Point mutations in a minibinder against a Tle cognate immunity protein 4 C-terminal domain-containing protein

Target sequence, from Acanthopleuribacteraceae: MKLTIVPFRGVGPIQFGMSREEVRKTMPERAEPFRKNMFSLTDTDDFKDHRIHVFYSAQDDTAEAIEIWQPAKPLLGGETLLDKPYAQLLKELQETDPDLEIENPGEVTSHRLGICVWAPTADSEPWRPARSVLAFAKTYWDGFAEQRADAVNTLLKRLGEQ

Starting binder, 87 residues: MKDFKYFLRRLENAHSPDAAAEALIKIFRKYPELFDALIKALSEAQLEAMLDYLKHSKDNNGDDDEEAEILKEIIEKVEKALEELEQ

Here is the predicted structure of the unmutated complex.
């Protein structure tokens, strides 16, 4: 299966906006549902053999983000993302997107390219490839930040009360 | 406490289960008493979700020495907390 990222459209046979049923029918592997983190409102589909996670919108259960991780070989614009040193990838991303968001050395987001790259060893081993890339729909971020802020603030309040 | 809030927000903002697990490991190591308080403050649904992604991350990362052992310990704490809620 060829894992070509088309910015804001999809990855390989999976397109943003597909229903969970359509994604599962498209994939030759059986999905394993799981929760991405403790604040998630919907299940993520794991296609472990393909190294793909599909994240779905809480509002309509359609695909809104797709994560690909090692050793899968996603492509963007004909260029490999996870087969080159992270330091090289980061430099190329900074040159392509002057508005690249850098949370920390190993966690960067390009809203122009519709991807987020995660490289947990960026500080200690910048020559190693990134571990994963997330491709996302244009609407992925619209409700995300508001929900996140509420959940953490609620939890911190409970910790203070207890 | 400043670092605890930072790691908690990192956990919330994580784009992947591995990134979420990493943030949780850092909370566990640096703030073990606050970690225990966090577990007690979570709902049953949140604990089930936590167990779910931690097991998923552990299975996907294989035998990463120290982190795999820490993940196992965290999973045991979450399982124990879920058992206590069933009482």
């Amino acid at each position: 299966m060829k894992l070509t990222i088309v910015p804001f459209r999809g990855v390989g046979p999976i397109q943003f906006g597909m229903s969970r049923e359509e994604v599962r029918k498209t994939m030759p592997e059986r999905a394993e549902p799981f929760r991405k983190n403790m604040f998630s409102l919907t299940d993520t589909d794991d296609f472990k053999d393909h190294r793909i996670h599909v994240f779905y919108s809480a509002q309509d259960d359609t695909a809104e983000a797709i994560e690909i991780w090692q050793p899968a070989k996603p492509l963007l614009g004909g260029e490999t993302l996870l087969d080159k040193p992270y330091a090289q990838l980061l430099k190329e991303l900074q040159e392509t997107d002057p508005d690249l968001e850098i949370e920390n050395p190993g966690e960067v987001t390009s809203h122009r390219l519709g991807i987020c790259v995660w490289a947990p060893t960026a500080d200690s081993e910048p020559w190693r490839p990134a571990r994963s890339v997330l491709a996302f729909a244009k609407t992925y971020w619209d409700g995300f930040a508001e929900q996140r802020a509420d959940a953490v603030n609620t939890l911190l309040k409970r910790l203070g009360e207890q | 406490m400043k670092d605890f809030k930072y790691f908690l927000r990192r956990l919330e903002n994580a784009h992947s289960p591995d990134a979420a697990a990493e943030a949780l490991i850092k909370i566990f190591r640096k703030y073990p008493e606050l970690f225990d308080a966090l577990i007690k403050a979570l709902s049953e649904a949140q604990l089930e979700a936590m167990l779910d992604y931690l097991k998923h991350s552990k299975d996907n990362n294989g035998d990463d020495d120290e982190e795999a052992e820490i993940l196992k310990e965290i999973i045991e704490k979450v399982e124990k907390a879920l058992e206590e809620l069933e009482q």

The site combined a helical stretch of the target, including Val152, Leu155 and Leu156, with strands carrying Phe34, His53 and Trp118 and a loop from Arg35 to Phe39. In the starting design, the binder's first helix lay against the helical stretch, and its fourth helix ran along the loop. The turn between its first and second helices sat near the strands.

All structures and effects on binding described here were computed from predicted complexes, and none was measured.

Mutant 1. Y53N greatly improved predicted binding over the starting design. In the binder's fourth helix, Tyr53 had rested against target Lys36, Asn37 and Met38. Asn53 gave up Met38, stayed against the other two and formed a hydrogen bond to the backbone of Lys36. A short amide probably suited this loop because it could pair with the main chain at close range. Farther away, binder His15 gained contact with target Tyr140 and Phe144, including a hydrogen bond to Tyr140, while binder Glu12 and His56 lost hydrogen bonds to target Ala149 and Asp46, respectively. The benefit may therefore have involved a wider resettling of the interface. This mutant became the running best.

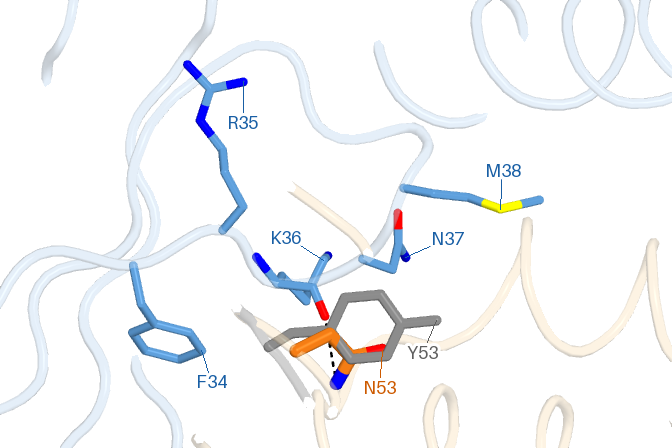
Y53N beside target Phe34, Arg35, Lys36, Asn37 and Met38, with the old side chain in gray, the new one in orange and target residues in blue. In every panel, a dashed line is a polar contact in that particular model; the text counts only contacts that most of the models share.

Mutant 2. P17N reduced predicted binding. Near the start of the binder's second helix, Pro17 had nestled among target Phe34, Lys36, His53 and Phe55, of which Asn17 retained only Phe34. The hydrogen bond from binder Ser16 to target Glu67 also disappeared, as did the contacts of binder His56 with target His53. Proline's compact nonpolar ring seemed a better match for this largely aromatic patch, and its rigidity may have held the neighboring serine in position. Pro17 was kept.

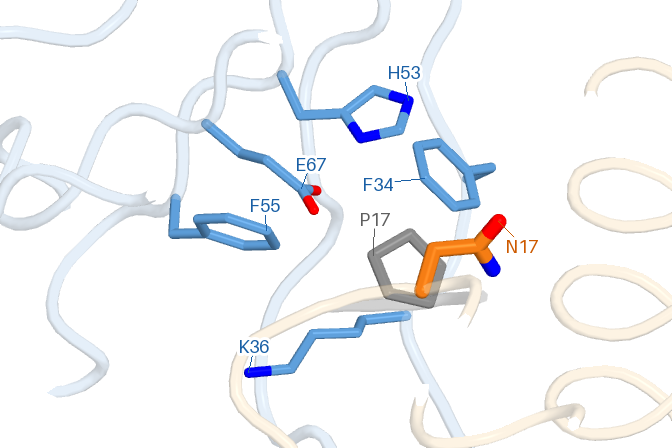
P17N with target Phe34, Lys36, His53, Phe55 and Glu67.

Mutant 3. With S16A, predicted binding was reduced. Ser16, in the turn before the binder's second helix, had touched target Trp118 and formed a hydrogen bond to target Glu67. Alanine still met Trp118 but had no hydroxyl to offer the carboxylate. Binder Asn13 also lost contact with target Phe144, and binder Pro17 with target Phe55. One possible cost was a nonpolar methyl group left near Glu67 with no polar bond to compensate. The mutation was dropped.

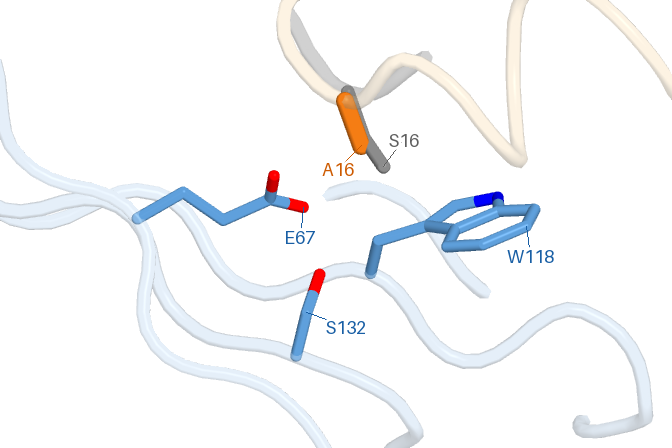
S16A with target Glu67, Trp118 and Ser132.

Mutant 4. K40T left predicted binding essentially unchanged. Lys40 in the binder's third helix only grazed target Gln162, and threonine did the same. Binder Asn13 lost its contact with target Phe144, without evident cost. Position 40 apparently lay too far toward the rim for its length or charge to matter, and the running best stayed as it was.

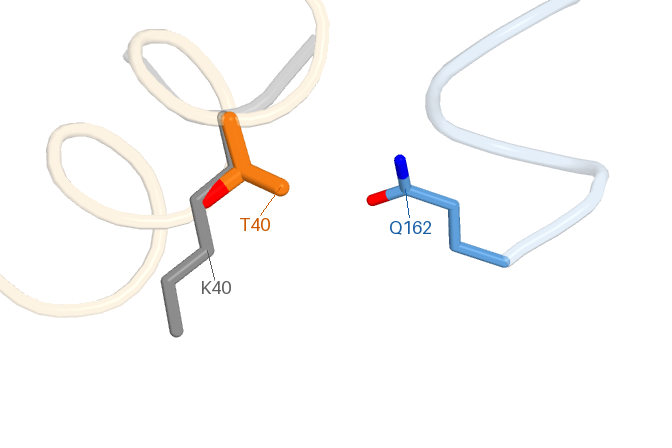
K40T near target Gln162.

Mutant 5. Predicted binding was about the same after F4N. Early in the binder's first helix, Phe4 had covered target Leu156 and Leu159, whereas Asn4 reached only Leu159. Binder Ala37 gained a backbone hydrogen bond to target Gln162, and binder Leu38 met target Met38. Against that, the hydrogen bond from binder Arg9 to target Asn153 was lost, along with contacts from binder Leu11 to target Phe39 and from binder His15 to target Cys116. Either these changes balanced out or the aromatic ring contributed less than its greasy surroundings suggested. The mutation was not carried forward.

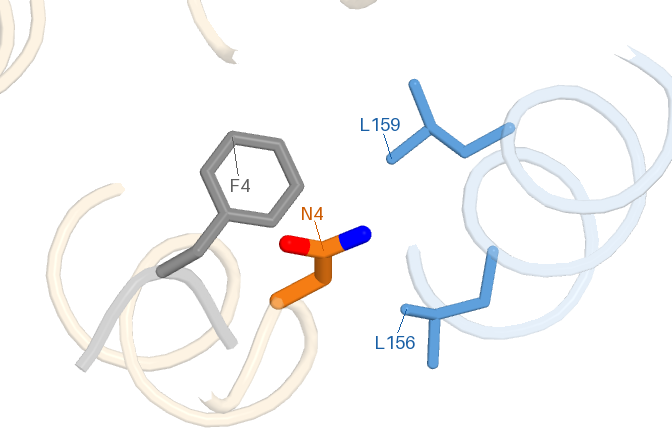
F4N with target Leu156 and Leu159.

Mutant 6. N13D made no appreciable difference to predicted binding. Asn13, toward the end of the binder's first helix, had lain against target Phe144 and Arg148, with a hydrogen bond to the arginine. Aspartate kept Phe144 and formed a salt bridge with Arg148. Binder Tyr6 also gained a hydrogen bond, and binder Arg10 a salt bridge, both to target Glu103. Charged groups pay a price for shedding water, which may explain why the new pairings brought no net gain. Asn13 stayed.

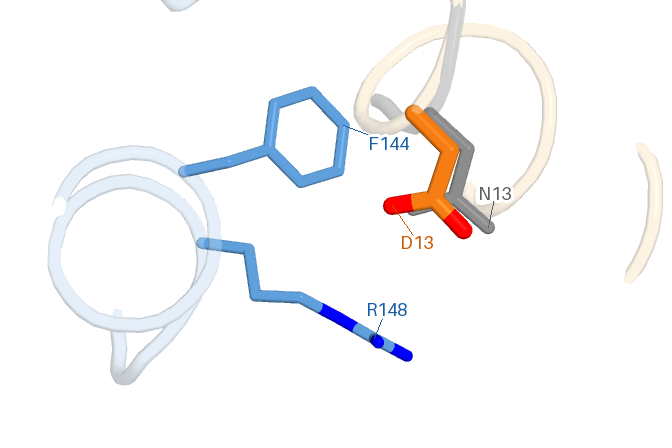
N13D with target Phe144 and Arg148.

Mutant 7. A19M left predicted binding roughly level with the running best. Ala19 in the binder's second helix had sat against target Trp118. Methionine held that contact and extended to target Glu107, while binder Glu12 recovered its hydrogen bond to the backbone of target Ala149. There was evidently room for a longer side chain, but a carboxylate probably offered little to a nonpolar one. The mutation was set aside.

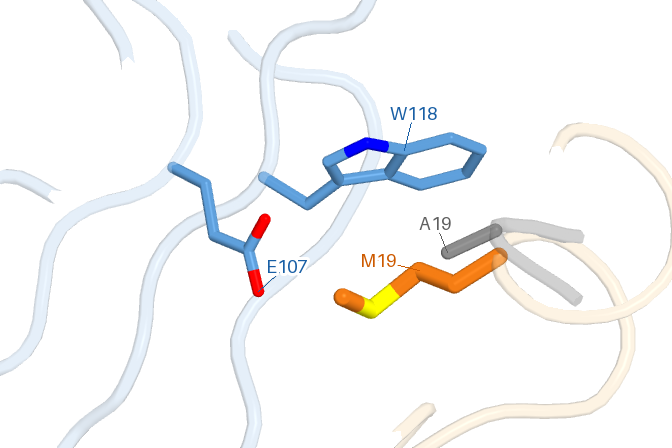
A19M with target Glu107 and Trp118.

Mutant 8. N53Q sharply reduced predicted binding. Glutamine still lay against target Lys36 and Asn37, but the hydrogen bond that Asn53 had made to the Lys36 backbone was gone. Binder His15 also parted from target Tyr140, and binder Pro17 from target Lys36 and Phe55. As both side chains end in an amide, the difference pointed to reach: one extra methylene probably misplaced the group. Tyrosine had likewise been longer and lacked this bond. Asn53 was retained.

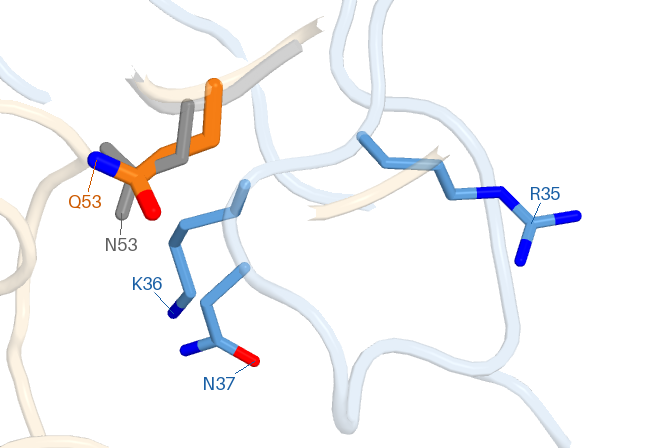
N53Q beside target Arg35, Lys36 and Asn37.

Mutant 9. For K5R, predicted binding was unchanged. Lys5 in the binder's first helix had leaned on target Leu156, and arginine did likewise, with no contacts gained or lost elsewhere. Both residues have a positive tip on an aliphatic stalk, and either stalk seemed adequate for the leucine. The running best kept its lysine.

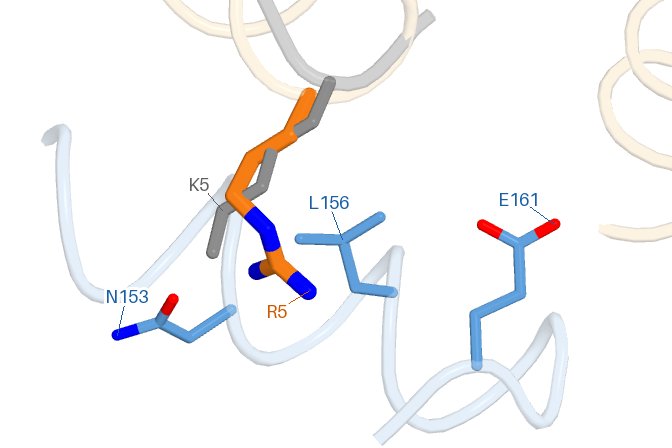
K5R with target Asn153, Leu156 and Glu161.

Mutant 10. L11V improved predicted binding. From the binder's first helix, Leu11 had contacted target Met38 and Phe39 and made a backbone hydrogen bond to target Asn37. Valine preserved all of this and also settled against Asn37. Around it, binder Leu8 reached target Phe39, binder Leu38 reached target Met38, and binder His15 formed a backbone hydrogen bond to target Lys36. A shorter hydrophobic side chain plausibly let the target loop fit more snugly against several parts of the binder. The running best now carried Y53N/L11V.

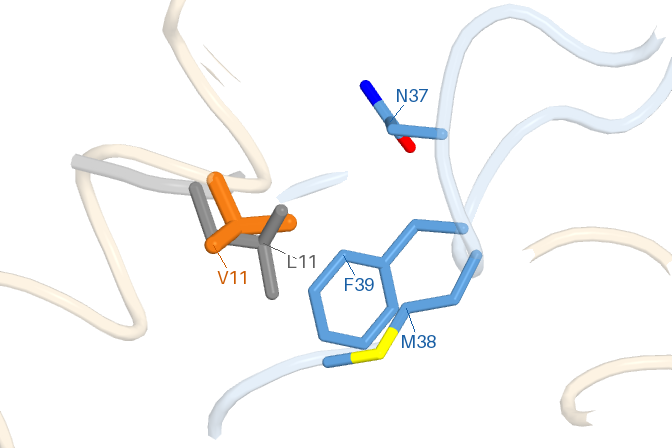
L11V with target Asn37, Met38 and Phe39.

Mutant 11. S16G had no clear effect on predicted binding. Glycine gave up the serine's hydrogen bond to target Glu67 and its contact with target Trp118, and only brushed target Lys36, Phe55 and Glu67. Binder His15 lost its hydrogen bonds to target Lys36 and Tyr140, while binder Phe4 regained target Leu156. The contacts did not explain why these losses were tolerated. Since glycine and alanine both lack the hydroxyl, the missing Glu67 bond alone was unlikely to account for the S16A result. Glycine's flexibility may have compensated in the turn, although the two mutations were made in different backgrounds. Ser16 was kept.

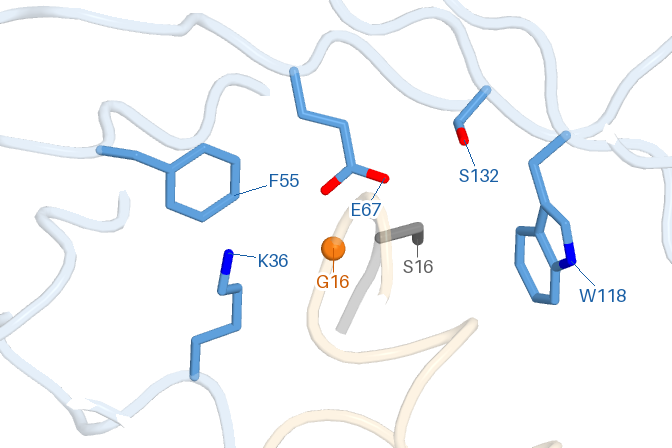
S16G with target Lys36, Phe55, Glu67, Trp118 and Ser132.

Mutant 12. Predicted binding was reduced by L8F. Leu8 in the binder's first helix had occupied a hydrophobic patch formed by target Phe39, Val152, Leu155 and Leu156. Phenylalanine touched all of these and added target Met38, but its neighbors shifted. Binder Arg9 lost target Val152, binder Val11 no longer rested against target Asn37, and binder Leu38 moved from target Leu155 to Leu159. The rigid ring probably crowded a space that leucine already filled well, and the mutation was discarded.

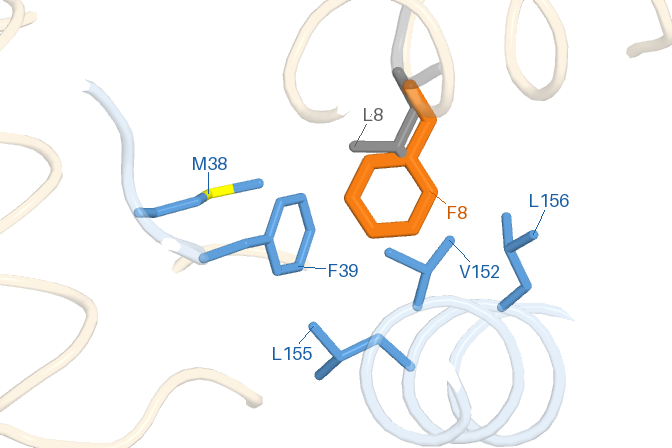
L8F with target Met38, Phe39, Val152, Leu155 and Leu156.

Mutant 13. N13D, this time in the Y53N/L11V background, again left predicted binding unchanged. Here Asn13 had only skimmed target Phe144. Aspartate lay against both Phe144 and Arg148 and once more formed the salt bridge with the arginine. Meanwhile, binder Val11 no longer rested against target Asn37, and binder Glu22 lost target Trp118. The repeat supported the view that a charge pair here offered no net advantage, and the mutation was not adopted.

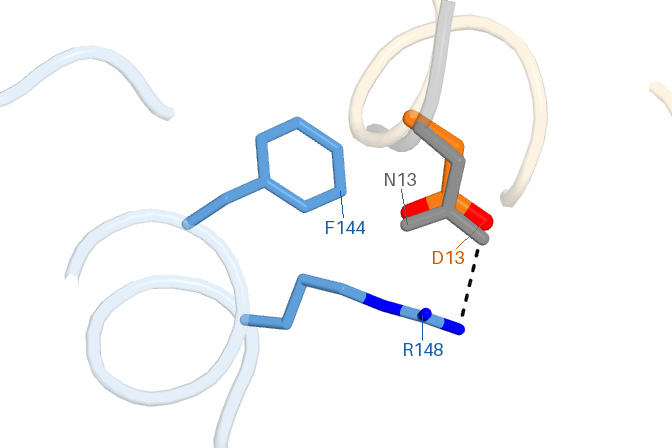
N13D in the Y53N/L11V background, with target Phe144 and Arg148.

Mutant 14. With D52S, predicted binding improved. Asp52 in the binder's fourth helix had touched target Phe34 and Arg35 and formed a hydrogen bond to the Arg35 backbone. Serine maintained that bond and the Arg35 contact but no longer reached Phe34. Binder Ala14 lost a backbone hydrogen bond to target Lys36, and binder Val11 no longer lay against target Asn37. With nothing gained, the contacts alone did not account for the result. A small neutral hydroxyl may have been less costly than a carboxylate to bury beside the main chain and an aromatic ring. D52S joined the running best.

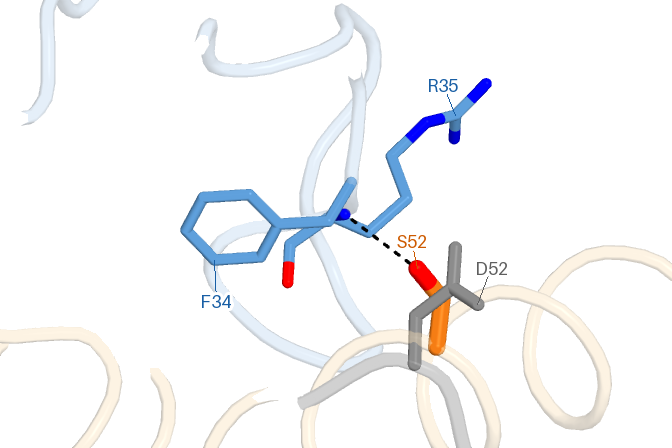
D52S with target Phe34 and Arg35.

Mutant 15. A45E did not noticeably alter predicted binding. Ala45, early in the binder's fourth helix, had no consistent contact with the target. Glutamate came just within reach of target Arg35 but formed no salt bridge. It probably remained mostly in solvent, and the mutation was not kept.

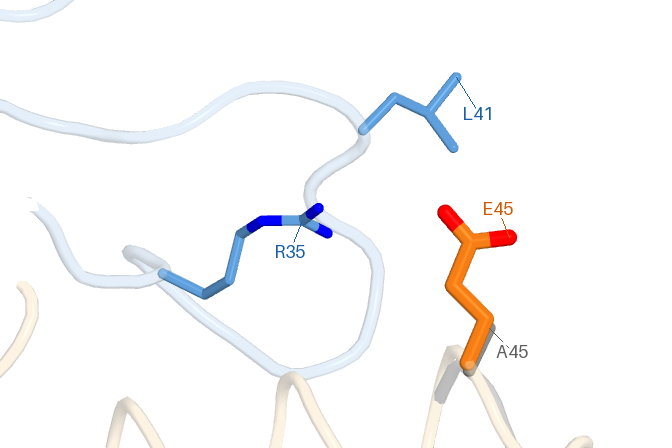
A45E near target Arg35 and Leu41.

Mutant 16. After N61E, predicted binding stayed about where it had been. At the far end of the binder's fourth helix, Asn61 had formed a hydrogen bond to target Arg131. Glutamate made only glancing contact with that arginine, despite its complementary charge. The asparagine's bond therefore seemed to contribute little, and the running best was left as it stood.

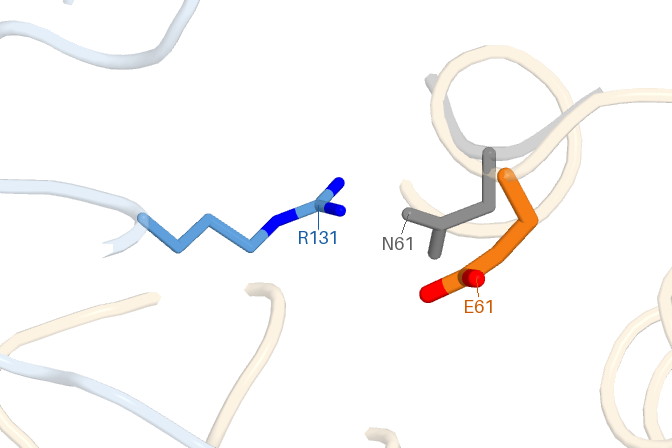
N61E near target Arg131.

The best design overall carried L11V/D52S/Y53N. Its predicted binding was greatly improved over the starting design, and its interface was modelled with confidence.

Final binder sequence: MKDFKYFLRRVENAHSPDAAAEALIKIFRKYPELFDALIKALSEAQLEAMLSNLKHSKDNNGDDDEEAEILKEIIEKVEKALEELEQ

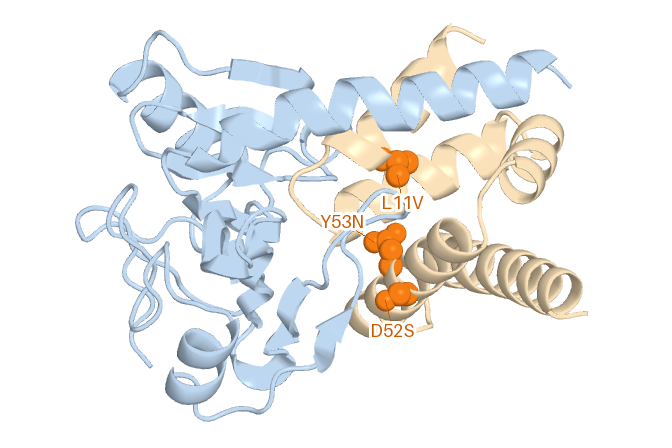
The whole final complex, with the target in pale blue, the binder in pale orange and the side chains that differ from the start as orange spheres.

The predictions favored a close fit to the target's Arg35 to Phe39 loop, and every retained mutation put a smaller side chain against it. Binder position 53 mattered most, with asparagine bonding to the Lys36 backbone where the longer glutamine and tyrosine did not. Position 52 did better with a small neutral serine at the Arg35 backbone, and position 11 with a compact valine against Met38 and Phe39.

Away from the loop, the predictions favored leucine at binder position 8 for the hydrophobic patch around target Val152, Leu155 and Leu156, and proline at position 17 among target Phe34, His53 and Phe55. Position 16 accepted serine or glycine. Binder His15 lay against target Cys116, Leu134, Tyr140, Trp141 and Phe144 but was never mutated, so its contribution remained untested.

Binder positions 4, 5, 19 and 40 tolerated the substitutions tried, and acidic residues at 13, 45 and 61 brought no predicted gain from the nearby target arginines. The changes the predictions advised against were a longer side chain at 53, an aromatic ring at 8, alanine at 16 and a polar amide in place of the proline at 17.